# Side-chain changes in a minibinder against flavodoxin

The target is a flavodoxin from a Paceibacterota bacterium: MKNLLIYGTLTGNTENVAQQIKTLVEESAKELEIKNINQTSIADISAVENLLIVASSTWDDGLPCSDMADFLEESAQDLPDLAGKKLAFFGCGDSNYVQFCKAVDILEETFTKKGGEKICNSLKIDGYVEDEGNQEKIKNFAKEITQSL

The starting binder has 70 residues: RDYRDRRRFEFEIDVGGNRYEIEIERYRYRGRPRYRVEVEGPRDRSYYEALKIAFRKLRREHGISTDPQL

Structure prediction before any mutation:
């Protein structure tokens, strides 16, 4: 069954987390395709059969990074019906900001409006991805995803 | 696409014993400022500091204020 992770990344941190999640999911003999949002079409999203993971870093005013924000402004109204699909969300941010990882909340609202079911708590990475606390959060997120596949 | 006011800014930053070359592109899309960033340099903690320095320079030298959650 086709599982897809789409991500918006500014400096590569969200891509790094996406790659780590892909590795962990595939260690459990499950498949997960990852795509940068700037290479993603509505057709790619429509082809998802089981799980869609959506991710973005957070920018000014709690918005997603530019590529994800552009995609949403251009294409959110064209998102397919996601009823029967599983959803999961993550993003990178900085807890020194009041609107810490608010982009993740925006993605949750946008995609769950299309009928999908969020299968686990969203992953919000604070700061340096390789910090022990963040690494533990990534492992737990991937474990919850794998158990639901 | 409705991209407007596209400008590129380049910074060379030495921090943490590393050299970073950072390009920040600013454009407007449907009336909102948008940013793209390209970085050459090692991806460690000094990478984060280099980016913070670049955005401070962008504000100081060009009057553009933005605060990404890096």
């Amino acid at each position: 069954m086709k599982n897809l992770l789409i991500y918006g990344t500014l400096t590569g941190n969200t891509e790094n987390v996406a790659q780590q999640i892909k590795t962990l999911v595939e260690e459990s003999a499950k498949e997960l395709e990852i795509k940068n949002i700037n290479q993603t079409s509505i057709a790619d999203i429509s082809a998802v059969e089981n799980l869609l993971i959506v991710a973005s870093s957070t920018w000014d005013d709690g918005l997603p990074c530019s590529d994800m924000a552009d995609f949403l402004e251009e294409s959110a109204q064209d998102l397919p019906d996601l009823a029967g699909k599983k959803l999961a969300f993550f993003g990178c941010g900085d807890s020194n900001y009041v609107q810490f990882c608010k982009a993740v909340d925006i993605l949750e609202e946008t995609f769950t409006k299309k009928g999908g079911e969020k299968i686990c708590n969203s992953l919000k990475i604070d700061g340096y991805v390789e910090d022990e606390g963040n690494q533990e959060k990534i492992k737990n997120f991937a474990k919850e995803i794998t158990q639901s596949l | 696409r409705d991209y407007r006011d596209r400008r590129r800014f380049e910074f060379e930053i030495d921090v943490g014993g590393n050299r970073y070359e950072i390009e920040i592109e600013r454009y407007r899309y449907r009336g909102r400022p948008r940013y793209r960033v390209e970085v050459e340099g090692p991806r460690d903690r000094s990478y984060y500091e280099a980016l913070k320095i670049a955005f401070r320079k962008l504000r100081r030298e060009h009057g553009i204020s933005t605060d990404p959650q890096l």

The site includes target loops bearing Leu10 and Thr11, the aromatic residues Trp59, Tyr97 and Tyr128, and many acids, among them Asp60, Asp61, Asp131 and a helical stretch with Asp70, Glu73 and Glu74. All structures and binding effects described here are computed, not measured.

Each mutant is made from, and compared with, the parent sequence, meaning the best design so far.

## D67E

Binder Asp67, in the C-terminal loop, rests against target Tyr97 and hydrogen-bonds through its backbone to target Asp60. Lengthening it to glutamate is predicted to boost binding greatly, and this mutant becomes the parent sequence.

Glu67 keeps both contacts and adds a hydrogen bond to the backbone of target Asp61, despite lying near the negative charge of Asp60. Among other shifts, binder Tyr35 gains a hydrogen bond to Asp60. The extra methylene may let the loop reach farther and seat better.

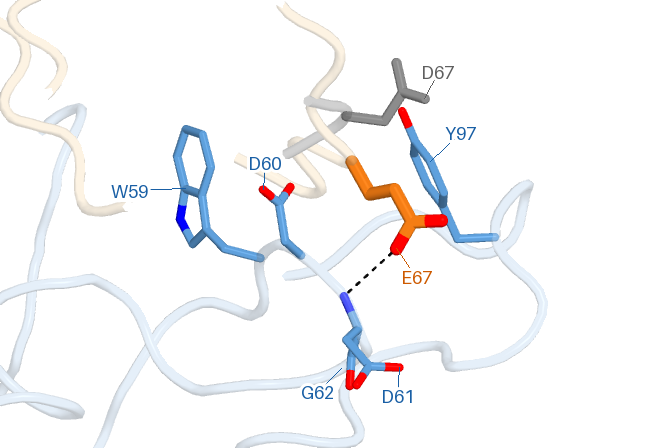
D67E beside target Trp59, Asp60, Asp61 and Tyr97, with the old side chain gray, the new one orange and target residues blue. Only one of the repeated predictions is pictured each time, with dashes for its possible hydrogen bonds; the text counts only contacts that most of the models share.

## R32K

On binder strand 3, Arg32 forms a salt bridge with target Glu73. With lysine here, predicted binding is weaker.

The salt bridge survives, so charge alone does not explain the result. The hydrogen bond from binder Tyr35 to target Asp60 disappears, which may contribute.

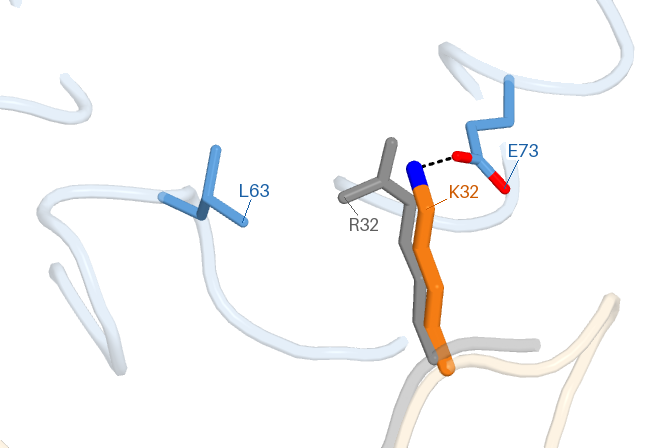
R32K with target Leu63 and Glu73.

## D44N

Binder Asp44 sits in a loop and only grazes target Tyr128. Exchanging its acid for an amide is predicted to diminish binding.

Asn44 is just as peripheral, and its own contacts offer no explanation. The effect may be indirect, since binder Tyr35 and Glu67 lose their hydrogen bonds to target Asp60 and Asp61, respectively.

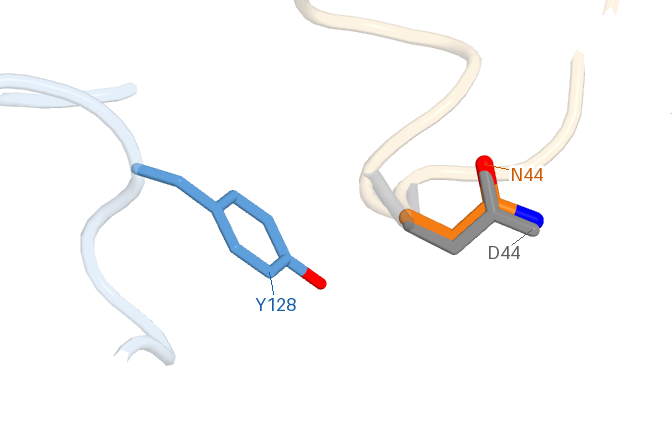
D44N with target Tyr128.

## L70I

The binder's last residue, Leu70, lies against target Trp59 while its backbone hydrogen-bonds to target Thr11 and Asn13. Its isomer isoleucine gives weaker predicted binding.

Ile70 touches Thr11 instead of Trp59 and keeps only the bond to Asn13. Branching closer to the backbone probably makes the indole ring harder to reach.

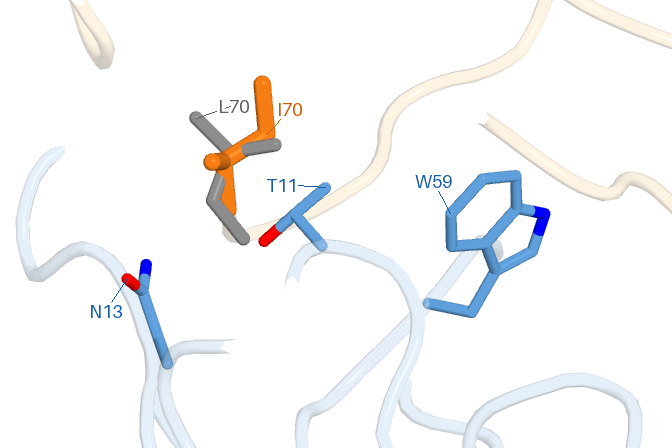
L70I with target Thr11, Asn13 and Trp59.

## P68G

Pro68, in the binder's C-terminal loop, sets its ring against target Trp59. A change to glycine is predicted to diminish binding sharply.

Gly68 makes a backbone hydrogen bond to target Tyr97 but loses the Trp59 contact. Removing the ring likely costs both nonpolar surface and the stiffness that holds the loop in shape.

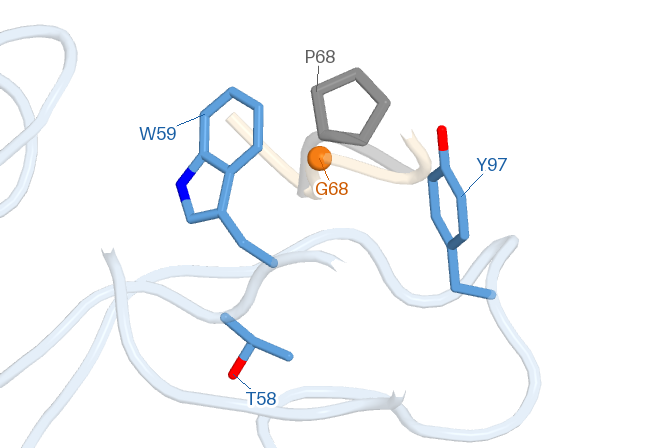
P68G with target Thr58, Trp59 and Tyr97.

## E67S

Binder Glu67 contacts target Asp60, Asp61 and Tyr97. When it is shortened to serine, predicted binding is weaker.

Ser67 bonds to Asp60 through its backbone and trades packing against Tyr97 for a hydrogen bond, but the link to Asp61 is gone. Since aspartate and serine both fall behind glutamate, reach seems to matter more here than relief of charge repulsion.

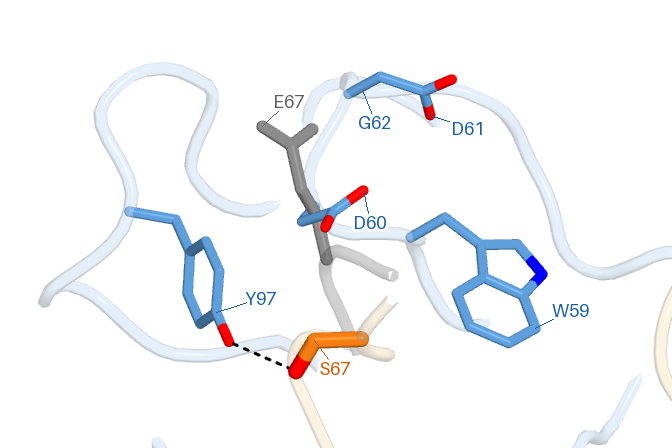
E67S with target Trp59, Asp60, Asp61 and Tyr97.

## L70F

This change puts an aromatic ring in place of binder Leu70, the terminal residue that touches target Trp59. The mutant is predicted to bind more weakly than the parent sequence.

Phe70 leans on target Thr11, losing the Trp59 contact and the backbone bonds to target Thr11 and Asn13. Taken with L70I, this suggests that the position needs leucine's shape as well as its hydrophobicity.

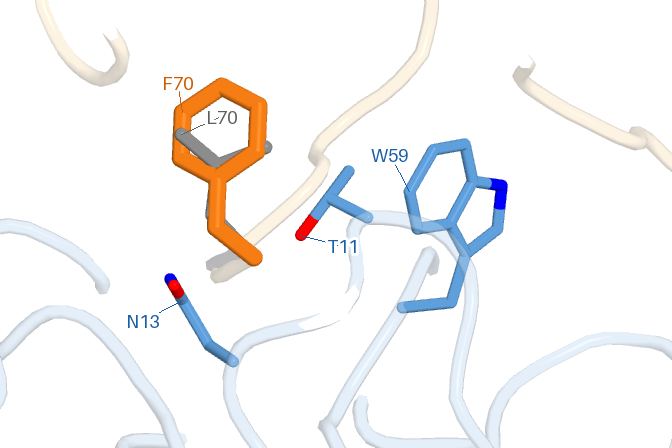
L70F with target Thr11, Asn13 and Trp59.

## Y29H

Tyr29, on binder strand 2, lies across target Asp70 and Glu74 and hydrogen-bonds to the latter. Histidine in its place is predicted to diminish binding.

His29 makes the same kinds of contact, so the cause is unclear. Its smaller ring may make them with poorer geometry, and the bond from binder Tyr35 to target Asp60 is also lost.

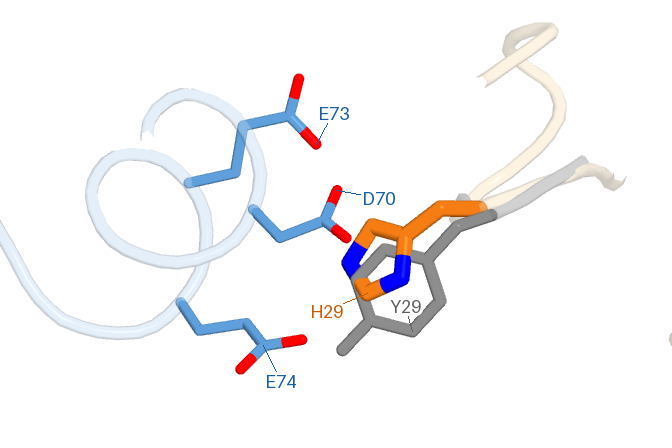
Y29H with target Asp70, Glu73 and Glu74.

## Q69E

Gln69, in the binder's C-terminal loop, nestles among target Thr58, Gly93, Asp94 and Tyr97. Its backbone pairs with that of Thr58, and its side chain hydrogen-bonds to the backbones of target Asp94, Gln99 and Cys101. With glutamate here, predicted binding is far weaker.

Glu69 loses all these bonds and hardly meets the pocket. An amide can donate hydrogen bonds to backbone carbonyls, whereas a carboxylate cannot, and burying a negative charge beside Asp94 probably adds to the cost.

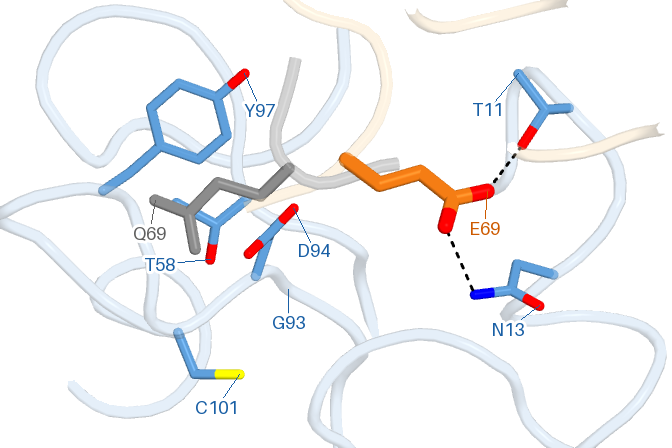
Q69E with target Thr58, Gly93, Asp94, Tyr97 and Cys101.

## V37S

Val37, on binder strand 3, makes a nonpolar contact with target Leu10. Substituting serine is predicted to diminish binding.

Ser37 hydrogen-bonds to the Leu10 backbone but no longer packs against that residue. The new bond may not repay the cost of taking a hydroxyl out of water.

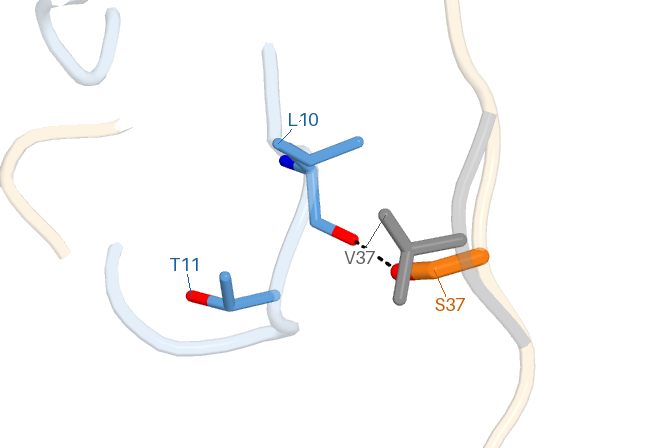
V37S with target Leu10 and Thr11.

## Y29F

Phenylalanine removes only the hydroxyl of binder Tyr29, the group that bonds to target Glu74. Predicted binding falls steeply.

Phe29 still covers target Asp70 and Glu74, but without the hydrogen bond. Histidine keeps that bond and suffers less, which suggests that this acidic surface favors a ring carrying a donor.

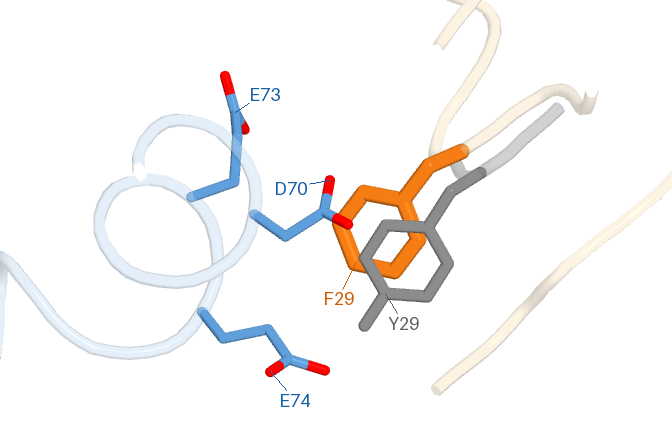
Y29F with target Asp70, Glu73 and Glu74.

## R30A

Arg30, in a binder loop, makes only glancing contact with target Glu73 and Glu74. Trimming it to alanine leaves predicted binding essentially unchanged, and the parent sequence keeps arginine.

Ala30 rests against Glu73. The long charged side chain apparently adds little in this setting.

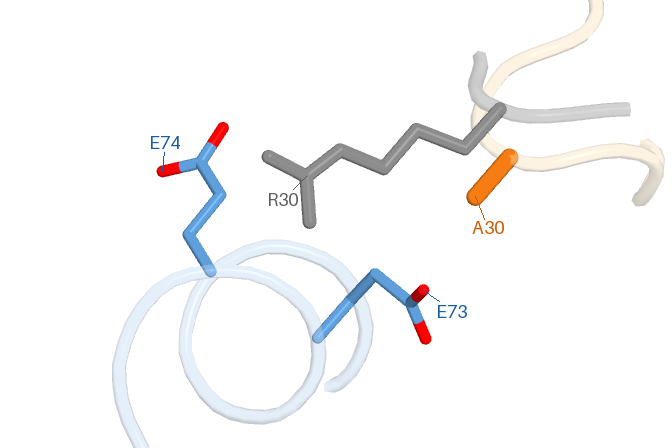
R30A with target Glu73 and Glu74.

## V37T

Threonine preserves the branched shape of binder Val37, which touches target Leu10, but swaps a methyl for a hydroxyl. The change is predicted to diminish binding.

Thr37 both packs against Leu10 and bonds to its backbone, so lost packing cannot account for both mutants at this position. Each adds a hydroxyl and loses the bonds from binder Tyr35 to target Asp60 and from binder Glu67 to target Asp61. A polar group here may shift how the binder sits.

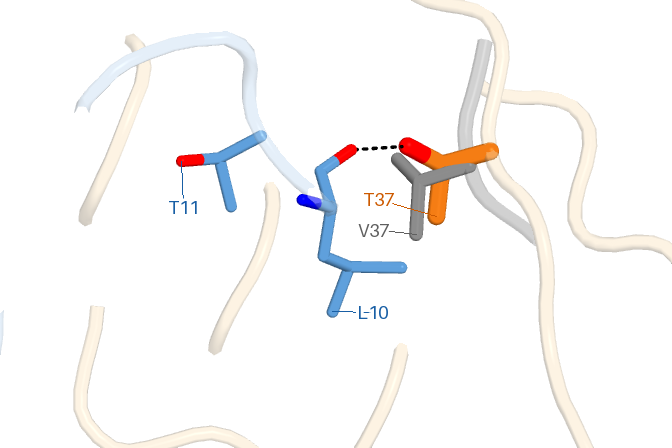
V37T with target Leu10 and Thr11.

## R45K

Arg45, on the binder's helix, lies against target Tyr128, bonds to it through the backbone and forms a salt bridge with target Asp131. The lysine mutant has weaker predicted binding.

Lys45 retains only the packing. Arginine's longer side chain and broad guanidinium group are probably better able to engage both target residues at once.

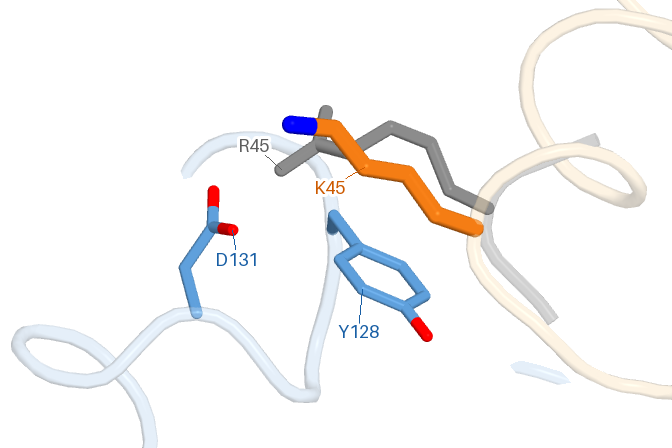
R45K with target Tyr128 and Asp131.

## R59P

Farther along the binder's helix, Arg59 has no lasting contact with the target. Proline here is predicted to boost binding, and the change joins D67E in the parent sequence.

Pro59 makes no lasting contact either, but binder Pro33 now touches target Asp60, and binder Pro68 touches target Tyr97. Proline usually disrupts helices, so a local change of shape might reposition these residues, although the contacts do not establish a cause.

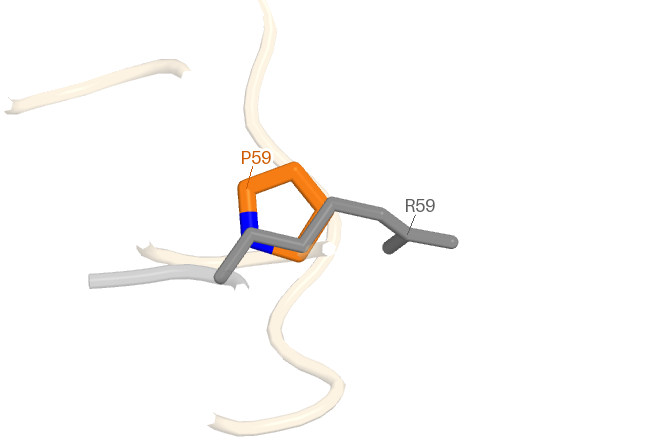
R59P, with no target residue near enough to be drawn.

## R34E

Arg34, on binder strand 3, touches target Ser66 and forms salt bridges with target Asp70 and Glu73. Glutamate reverses its charge. Predicted binding is stronger, and this change also enters the parent sequence.

Glu34 keeps the Ser66 contact, gives up the salt bridges and sits near the like charge of Asp70, none of which explains a gain. However, binder Arg1 now pairs with Asp70, and binder Arg30 settles against Glu73. An acid among the binder's many arginines may ease their mutual repulsion and help them engage the target.

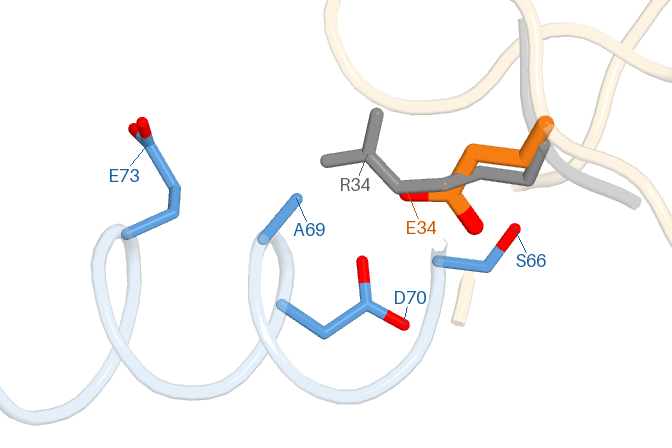
R34E with target Ser66, Ala69, Asp70 and Glu73.

## R32W

In this parent sequence, binder Arg32 touches target Leu63 and forms salt bridges with target Asp70 and Glu73. Replacing it with tryptophan is predicted to diminish binding greatly.

Trp32 keeps the Leu63 contact but cannot form salt bridges. Along with the milder loss for lysine, this suggests that the position needs a positive charge, preferably arginine's.

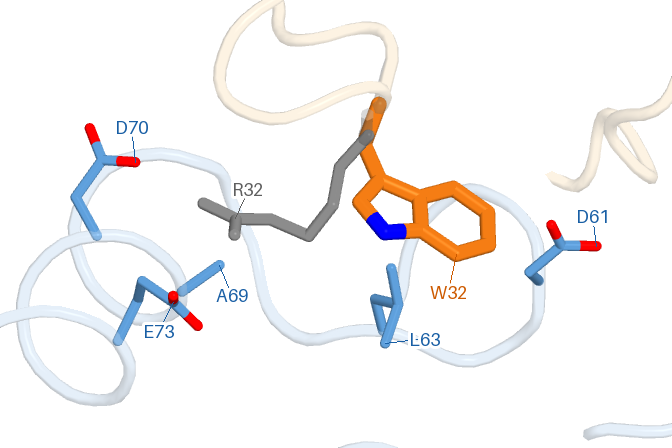
R32W with target Leu63, Asp70 and Glu73.

## The final design: R34E, R59P and D67E

The best design overall has this sequence: RDYRDRRRFEFEIDVGGNRYEIEIERYRYRGRPEYRVEVEGPRDRSYYEALKIAFRKLPREHGISTEPQL

Its predicted binding is far stronger than that of the starting binder, and its interface is modelled with confidence.

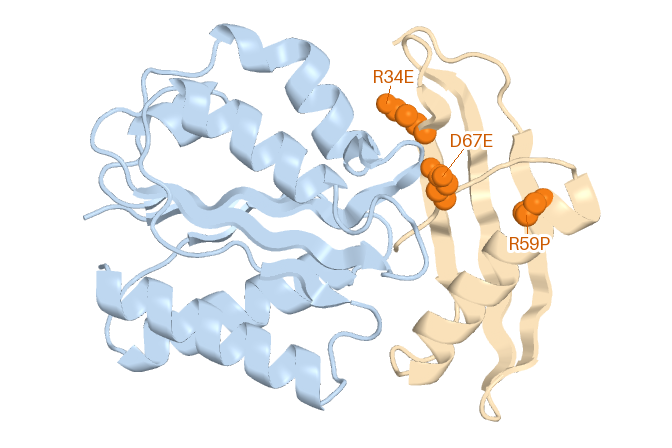
The final complex, with the target pale blue, the binder pale orange and the side chains changed by R34E, R59P and D67E as orange spheres.

## What this target wants from a binder

The predictions favor a closely fitted C-terminal loop on the binder. Glu67 reaches the backbone of target Asp61, Pro68 and Leu70 lie against target Trp59, and the amide of Gln69 bonds to a pocket of target backbone groups. Glycine at 68 and an acid at 69 are especially costly, while shorter side chains at 67 and isoleucine or phenylalanine at 70 are also best avoided.

Facing the target's acidic helix, the predictions favor the hydroxyl-bearing ring of binder Tyr29 and the charge of binder Arg32, with large penalties for losing either feature. Elsewhere on the binder, valine is preferred to serine or threonine at 37, and lysine does not stand in for arginine at 32 or 45. The bond from binder Tyr35 to target Asp60 vanishes in most mutants with weaker predicted binding, though no change tests it directly.

Positive charge seems to help only where it is well placed. Despite the acidic site, binder Arg30 is dispensable where tested, and the predictions favor glutamate at 34 and proline at 59 over arginine, probably through effects on other binder residues.